# A minibinder for the ribosomal protein uS11c

The target is small ribosomal subunit protein uS11c from Chlorella vulgaris.

Target sequence: MAKKIEKSAKKKFREKVLLGVAHIQSTFNNTIVTITTNKGNVLAWSSAGACGFKGARKKTPLAAKQAAENAAQTCVSQGMREIRVNVKGAGAGREAALRGLRDAGLNITIIRDITPIPHNGCRPPKKRRI

Starting binder: HSIREQIADLKREQMRKVNRKGRLPAREVEVHMMLKHAGGGRARRLRAELRMLDRMINKLFNEIGDLGDQINDLKDMLQ

Backbone model:
């Protein structure tokens, strides 16, 4: 983590303004959005299922957007203004979730993609028949 | 015993898993960032740690989702 004291700017966290970290994890089955402190303490969370989407509807960009918006609204009501985002997984759900965070009123300062990187040389298991 | 009590129990379990999962990404992000500039044996070690963290995070993701489905099924019974 880079620690910097801006020369001409004031500190970012003077009083009730909280900087949070959003963790968006989206798969083909579900999206979960969790908002934490820097230390990993959960401040709010939601998912497609928690928003009432069921079955195939949980896989939609709309469900992902709603999950992000719901989690973010909780944090905004508690005074949060800025958020860093870690995104895991691919597809339309991740972009929709980012829009949900913005629509709830959070200013996104950094977006990091932490989706696992495929490696060359990955081989399927081999059965030996004698 | 009651449906409402079962929902409350499942929500409590779900929240425990949400909290456990929430603690893992700080390390995962750190490893991911280090990996972008690492080479050789250090990169191999960091990739192994990233795979372990990824496995733990994905397991909790699935468990949280499964609990959510169980909760929604019970809520439907209350209608």
């Amino acid at each position: 983590m880079a620690k910097k004291i801006e020369k001409s700017a004031k500190k970012k966290f003077r009083e009730k303004v909280l900087l949070g970290v959003a963790h968006i994890q989206s798969t083909f089955n579900n999206t979960i959005v969790t908002i934490t402190t820097n230390k990993g303490n959960v401040l709010a969370w939601s998912s497609a299922g928690a928003c009432g989407f069921k079955g195939a509807r949980k896989k939609t960009p709309l469900a992902a957007k709603q999950a992000a918006e719901n989690a973010a609204q909780t944090c905004v009501s508690q005074g949060m203004r800025e958020i860093r985002v870690n995104v895991k997984g691919a597809g339309a759900g991740r972009e929709a979730a980012l829009r949900g965070l913005r629509d709830a009123g959070l200013n996104i300062t950094i977006i990091r993609d932490i989706t696992p990187i495929p490696h060359n040389g990955c081989r399927p298991p081999k059965k030996r028949r004698i | 015993h009651s449906i409402r009590e079962q929902i409350a129990d499942l929500k409590r379990e779900q929240m425990r898993k949400v909290n456990r999962k929430g603690r893992l990404p700080a390390r995962e992000v750190e490893v991911h960032m280090m990996l972008k500039h690492a080479g050789g044996g250090r990169a191999r070690r960091l990739r192994a740690e990233l795979r372990m963290l990824d496995r733990m995070i994905n397991k909790l993701f699935n468990e949280i989702g499964d609990l959510g489905d169980q909760i929604n099924d019970l809520k439907d019974m209350l209608q």

None of these binders has been made or tested, so every structure and binding effect is a prediction.

## Helix 1 and a glycine on helix 2

The first candidate carries Met33Tyr in binder helix 1, where the methionine has no lasting contact with the target. The predicted verdict on binding is a slight improvement. The tyrosine finds no steady partner either, so contacts do not explain the gain. This candidate becomes the parent, the best design so far, on which further swaps are made and judged.

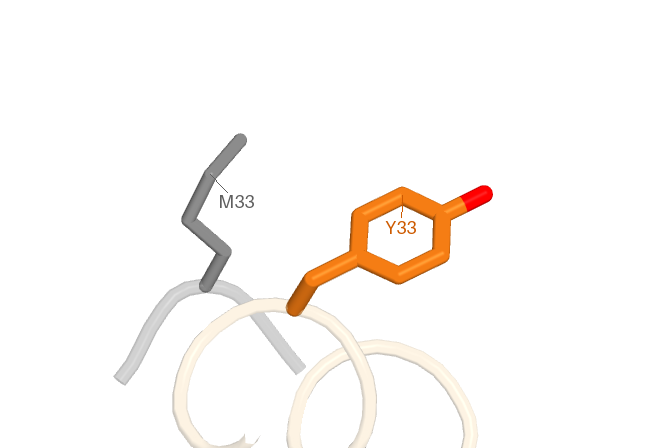
Met33Tyr, with the old binder laid onto the new pose, the old side chain gray and the new one orange; no target residue, otherwise blue, is near enough to draw. These views use one predicted model apiece and draw its polar contacts as dashes; the text goes by what most predictions agree on, which may be fewer bonds.

Met15Leu changes a helix 1 residue that rests against the target's Trp45. Compared with the parent, it produces equivalent predicted binding and is not kept. Leucine only grazes the ring, which suggests that close packing from this position is dispensable.

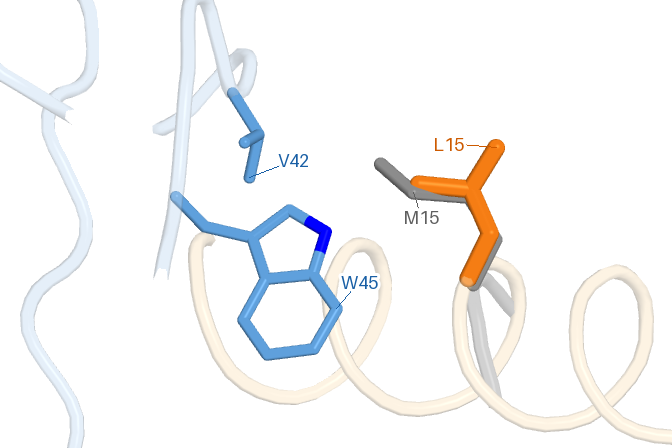
Met15Leu beside target Val42 and Trp45.

His32Arg replaces a helix 1 histidine that has no steady partner in this parent. Computed affinity is unchanged, and histidine stays. Arginine also fails to engage, and new contacts elsewhere, from binder Ala26 to target Lys39 and binder Asn72 to target Lys54, bring no evident benefit.

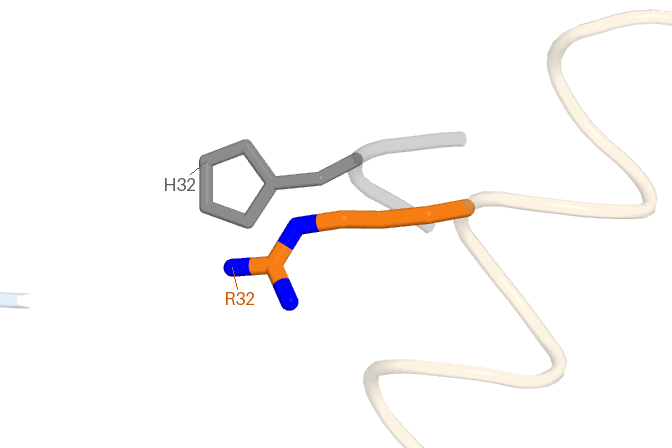
His32Arg, with no target residue close enough to draw.

Gly68Gln adds a side chain to helix 2 where glycine makes no lasting contact. With this swap, the modelled complex is about as tight as before, so the parent stands. Glutamine reaches target Gly49 and Ala50, while binder Glu28 and Val29 meet target Ile114 and Arg112, respectively. The cost of stripping water from a polar amide may offset the added contact.

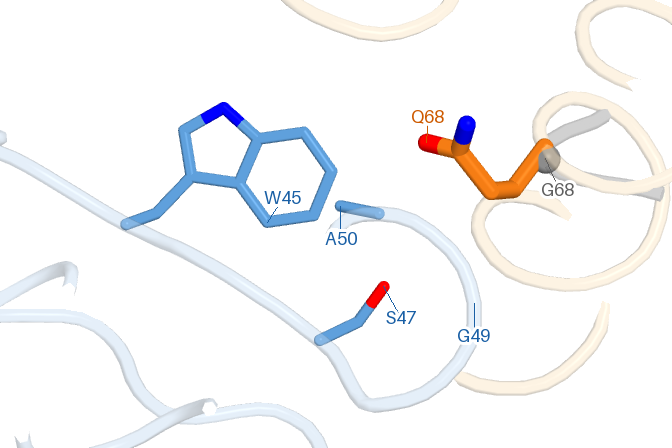
Gly68Gln with target Trp45, Ser47, Gly49 and Ala50.

## Helix 1 along the target's strands and the Lys39 loop

Pro25Tyr alters a helix 1 residue lying against His23, on a target strand. The variant's predicted engagement with the target intensifies, and it becomes the parent. Tyrosine keeps the His23 contact and hydrogen-bonds to target Gln25, while binder Ala26 settles against target Lys39. The new bond may help, but so may the removal of proline, which lacks a backbone amide hydrogen and tends to strain a helix.

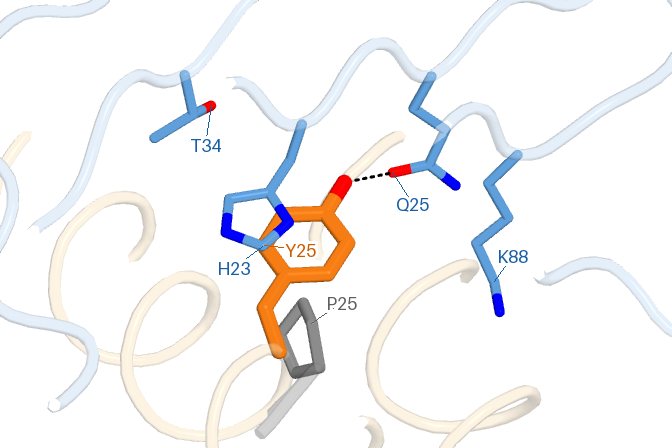
Pro25Tyr with target His23, Gln25, Thr34 and Lys88.

Met15Trp enlarges a side chain that now touches both Val42 and Trp45 of the target. Predicted affinity is diminished relative to the parent, and the swap is dropped. Tryptophan keeps both partners, and binder Glu28 and His32 gain contacts with target Lys88 and Ile114. On helix 2, however, Asn72 loses its hydrogen bond to target Gly49 and Asp76 its salt bridge to target Lys54; binder Ala26 also leaves target Lys39. The bulky ring may shift how the whole binder sits.

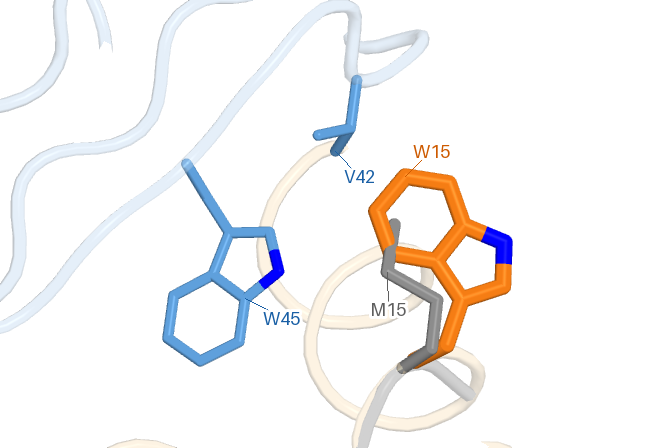
Met15Trp beside target Val42 and Trp45.

Arg23Lys preserves the charge of a helix 1 residue that just brushes Gly40 in a target loop. The computed verdict is steady binding, and arginine remains. Lysine lies more fully against Gly40 and hydrogen-bonds to target Asn41, but binder Met15 loses target Val42, so gain and loss may cancel.

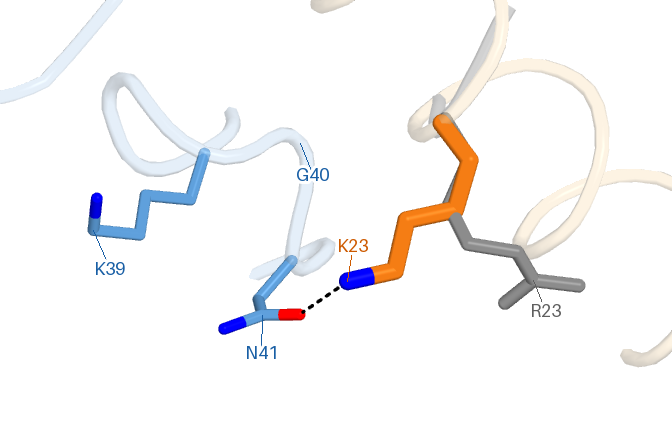
Arg23Lys with target Lys39, Gly40 and Asn41.

Ala26Glu puts an acid on helix 1 where alanine touches target Lys39. Set against the parent, it gives looser predicted binding and is discarded. Glutamate still touches Lys39 but forms no salt bridge. Binder Arg23 engages target Gly40 and Asn41 yet nears the like charge of target Lys10, and binder Asn72 loses its bond to target Gly49. Holding an unpaired charge at the interface may be the cost.

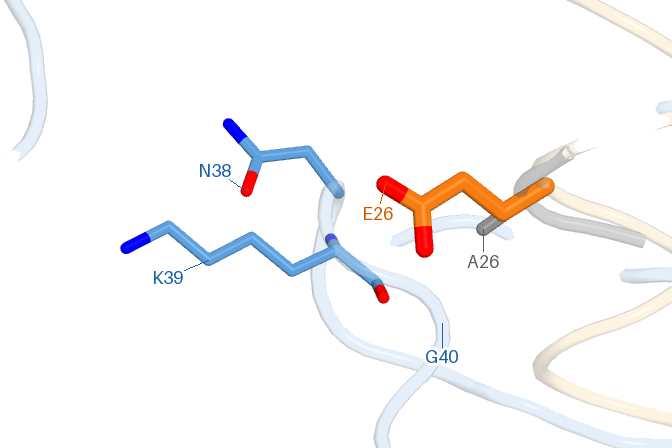
Ala26Glu with target Asn38, Lys39 and Gly40.

## Polar positions on both helices

Asp73Trp places a large aromatic group near the end of helix 2, where aspartate has no steady partner. Expected affinity is unchanged, and the swap is left behind. Tryptophan makes no lasting contact, probably leaving it little to contribute. Elsewhere, binder His32 meets target Arg123 and binder Arg47 bonds to the backbone of target Asn120, while binder Met15 loses target Val42.

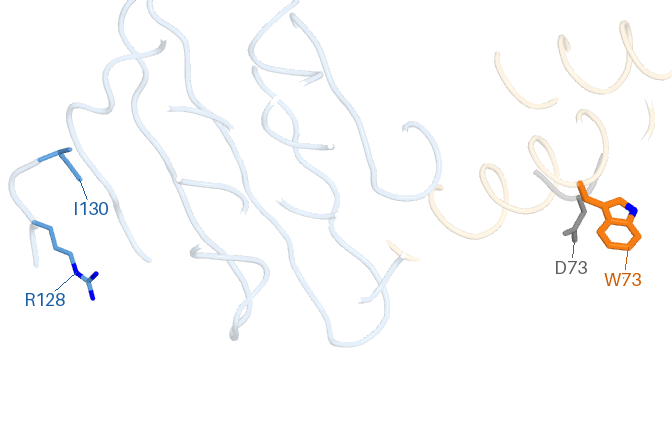
Asp73Trp with target Arg128 and Ile130.

Asp76Glu lengthens the helix 2 acid that forms a salt bridge with target Lys54. Once it is introduced, the complex is predicted to be no tighter or weaker, and aspartate stays. Glutamate keeps the bridge and, along with binder Asn72, lies against the lysine. Binder Lys36 and Arg47 approach target Arg112 and Lys127, like charges that could offset the extra packing.

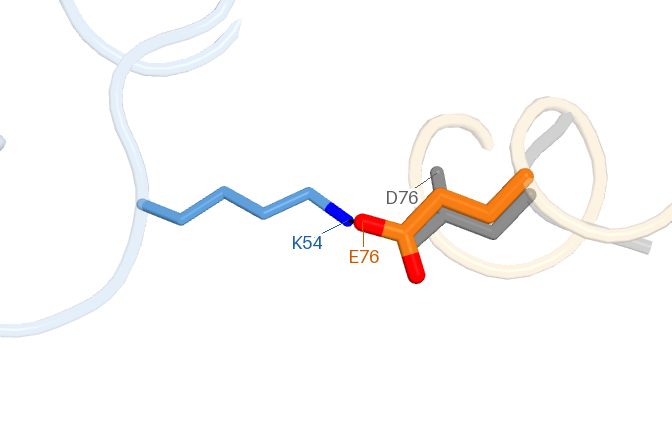
Asp76Glu beside target Lys54.

Asn19Arg changes a helix 1 residue that skims target Gly40 and Val42. Modelled engagement remains steady, so the parent is retained. Arginine touches the same pair just as lightly, and its length and charge apparently find no use.

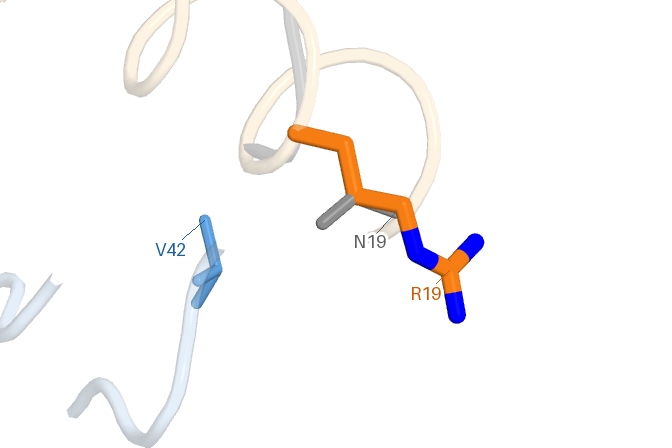
Asn19Arg near target Val42.

Asp76Gln removes the binder charge that pairs with target Lys54. The candidate retains the parent's predicted affinity and is not adopted. Glutamine makes only glancing contact with the lysine, while binder His32 and Leu35 reach target Arg129 and Lys127. Either the salt bridge is worth little, as is common for exposed ion pairs, or these contacts compensate.

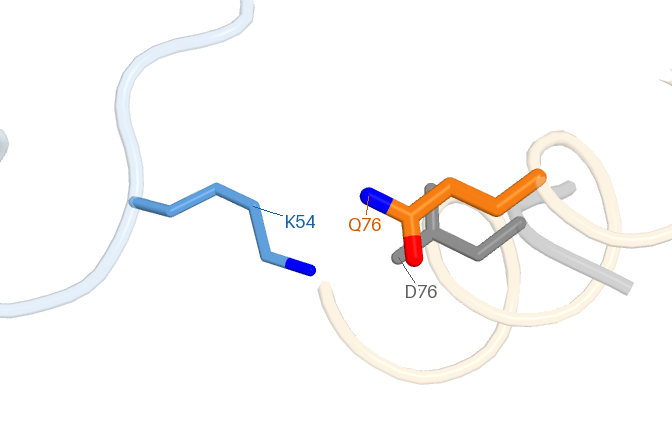
Asp76Gln beside target Lys54.

## The patch around target Ile32 and Trp45

Lys21Phe replaces a helix 1 lysine that hydrogen-bonds to target Gln25. The verdict on predicted binding is no change, and lysine stays. Phenylalanine trades the bond for nonpolar contact with target Ile32, in what seems an even exchange. Binder Tyr25 also gains packing against target Gln25 and Ile114, and binder His32 against target Met1, while binder Ala26 loses target Lys39.

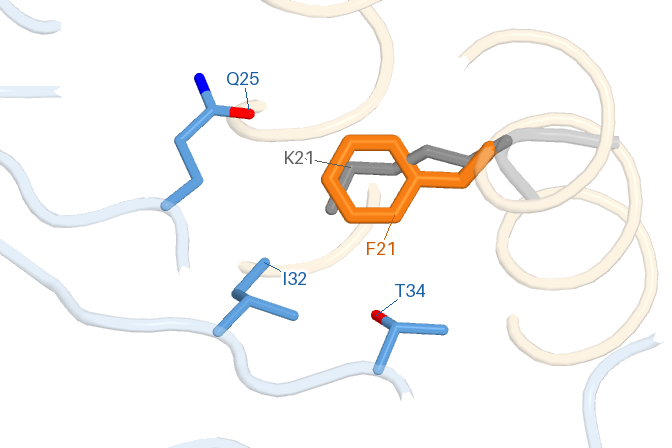
Lys21Phe with target Gln25, Ile32 and Thr34.

Gln14Trp sets an aromatic ring on helix 1 where glutamine leans on target Trp45. Compared with the parent, it produces far looser predicted binding and is rejected. Tryptophan still touches Trp45, but neighbouring binder Met15 loses target Val42. Crowding is a plausible cause; the lost contact alone cannot explain so large a fall, since other candidates shed it harmlessly.

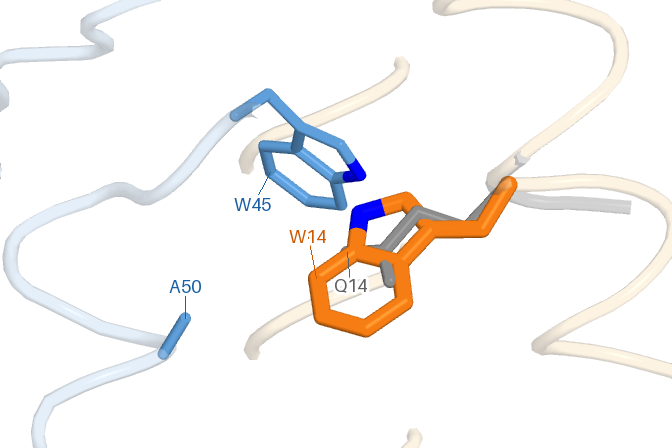
Gln14Trp with target Trp45 and Ala50.

Met15Ile puts a branched side chain where methionine spans target Val42 and Trp45. Computed affinity is unchanged, and methionine remains. Isoleucine holds only Trp45, while binder His32 meets target Ile114 and binder Lys36 nears the like charge of target Arg112. Taken with leucine and tryptophan, this suggests that position 15 accepts medium-sized nonpolar groups more readily than a large ring.

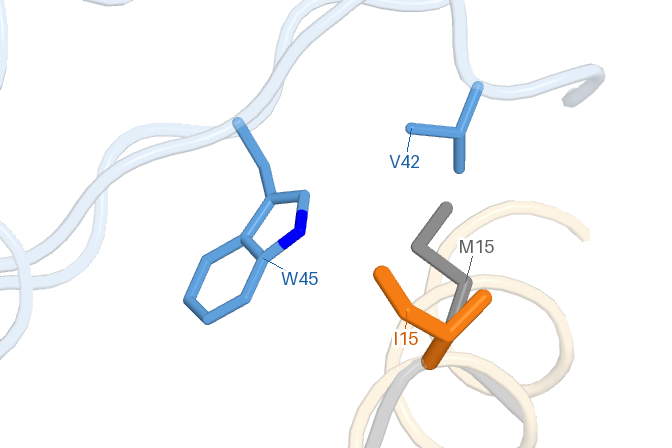
Met15Ile beside target Val42 and Trp45.

## Helix 1 opposite target His23, Ile114 and Trp45

Tyr25Ser shrinks the binder residue that touches target His23 and hydrogen-bonds to target Gln25. Engagement with the target is predicted to strengthen, and this candidate becomes the parent. Serine keeps the His23 contact without the Gln25 bond. Binder Arg23 gains a backbone-to-backbone hydrogen bond with target Gly40, and binder Val29 meets target Asn86. Tyrosine's earlier benefit may therefore owe more to the removal of proline, with the smaller serine letting the helix seat better.

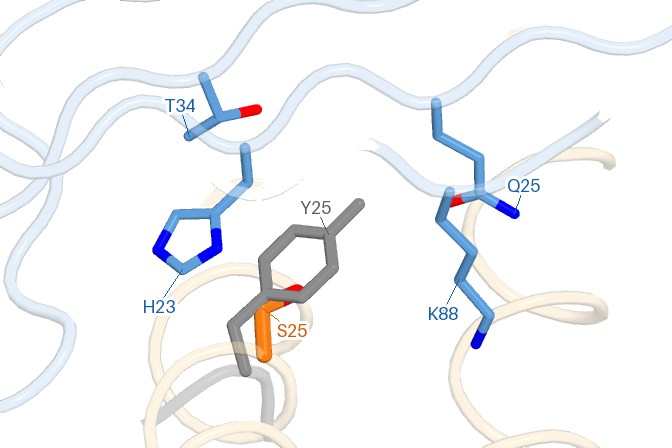
Tyr25Ser with target His23, Gln25, Thr34 and Lys88.

His32Gln changes a histidine that, in this parent, rests on target Ile114. Predicted affinity holds at the parent's level, and the swap is not kept. Glutamine preserves the contact and bonds to the Ile114 backbone, but binder Val29 loses target Asn86, possibly cancelling the gain.

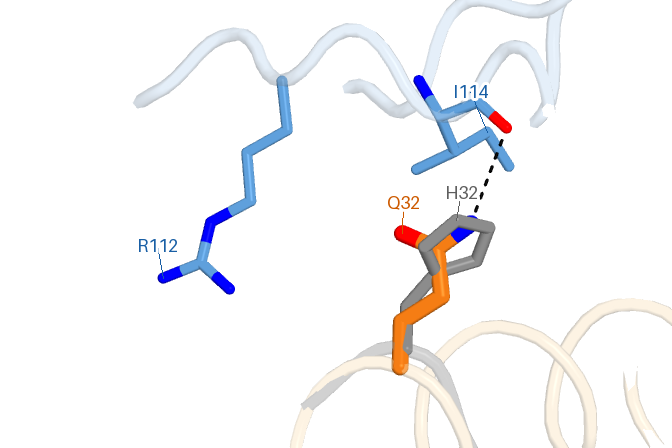
His32Gln with target Arg112 and Ile114.

Gln14Leu replaces the glutamine against target Trp45 with a nonpolar residue of similar size. With leucine introduced, the modelled complex is no different in strength, and glutamine stays. The Trp45 contact persists. Binder Arg23 trades its backbone bond for packing against target Gly40 and a bond to target Asn41; binder Glu28 gains target Ile114, and binder Ala26 loses target Lys39. Beside the tryptophan result, this suggests that size matters more than polarity here.

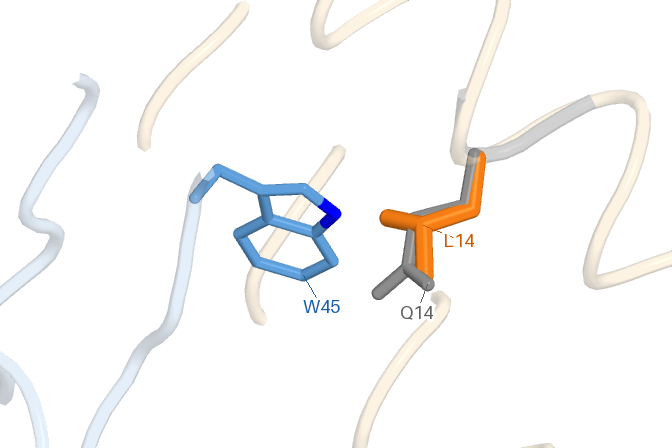
Gln14Leu beside target Trp45.

## The whole interface

The best design is the Tyr25Ser candidate, which differs from the start by Pro25Ser and Met33Tyr. It is predicted to bind far better than the starting binder, and its interface is modelled with confidence.

Final binder: HSIREQIADLKREQMRKVNRKGRLSAREVEVHYMLKHAGGGRARRLRAELRMLDRMINKLFNEIGDLGDQINDLKDMLQ

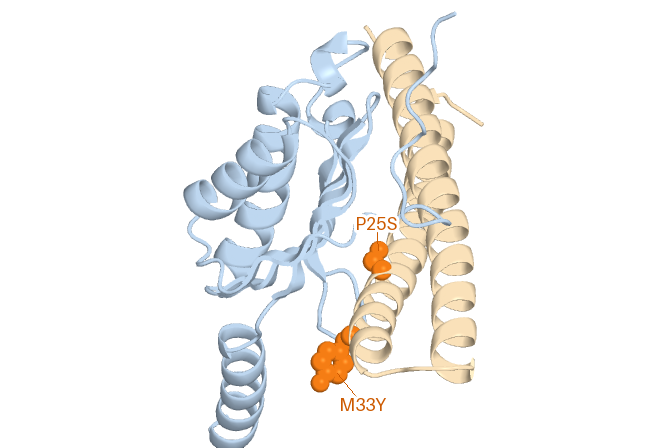
The final complex, with the target pale blue, the binder pale orange and the side chains that differ from the start as orange spheres.

The predictions favor a binder that covers the target's nonpolar patch without crowding it. Binder Gln14, Met15, Val18 and Ile64 gather around target Trp45, with Met15 and Val18 also covering Val42, and binder Phe61 and Ile64 cover target Ile32. Polar contacts complete the site: binder Lys21 and Asn58 bond to target Gln25, binder Asn72 bonds to the target's Gly49 backbone, and binder acids pair with target lysines (Glu28 and Asp54 with Lys88, Asp69 with Lys58, Asp76 with Lys54). Most of these positions are never varied, so their importance is inferred from the structure, and the polar contacts at 21 and 76 appear replaceable.

Among the positions varied, the predictions favor medium-sized side chains at 14 and 15, serine over tyrosine and tyrosine over proline at 25, alanine over glutamate at 26 and, slightly, tyrosine at 33. They argue against proline at 25, an acid at 26 despite the nearby target lysine, and tryptophan at 15 or, above all, at 14.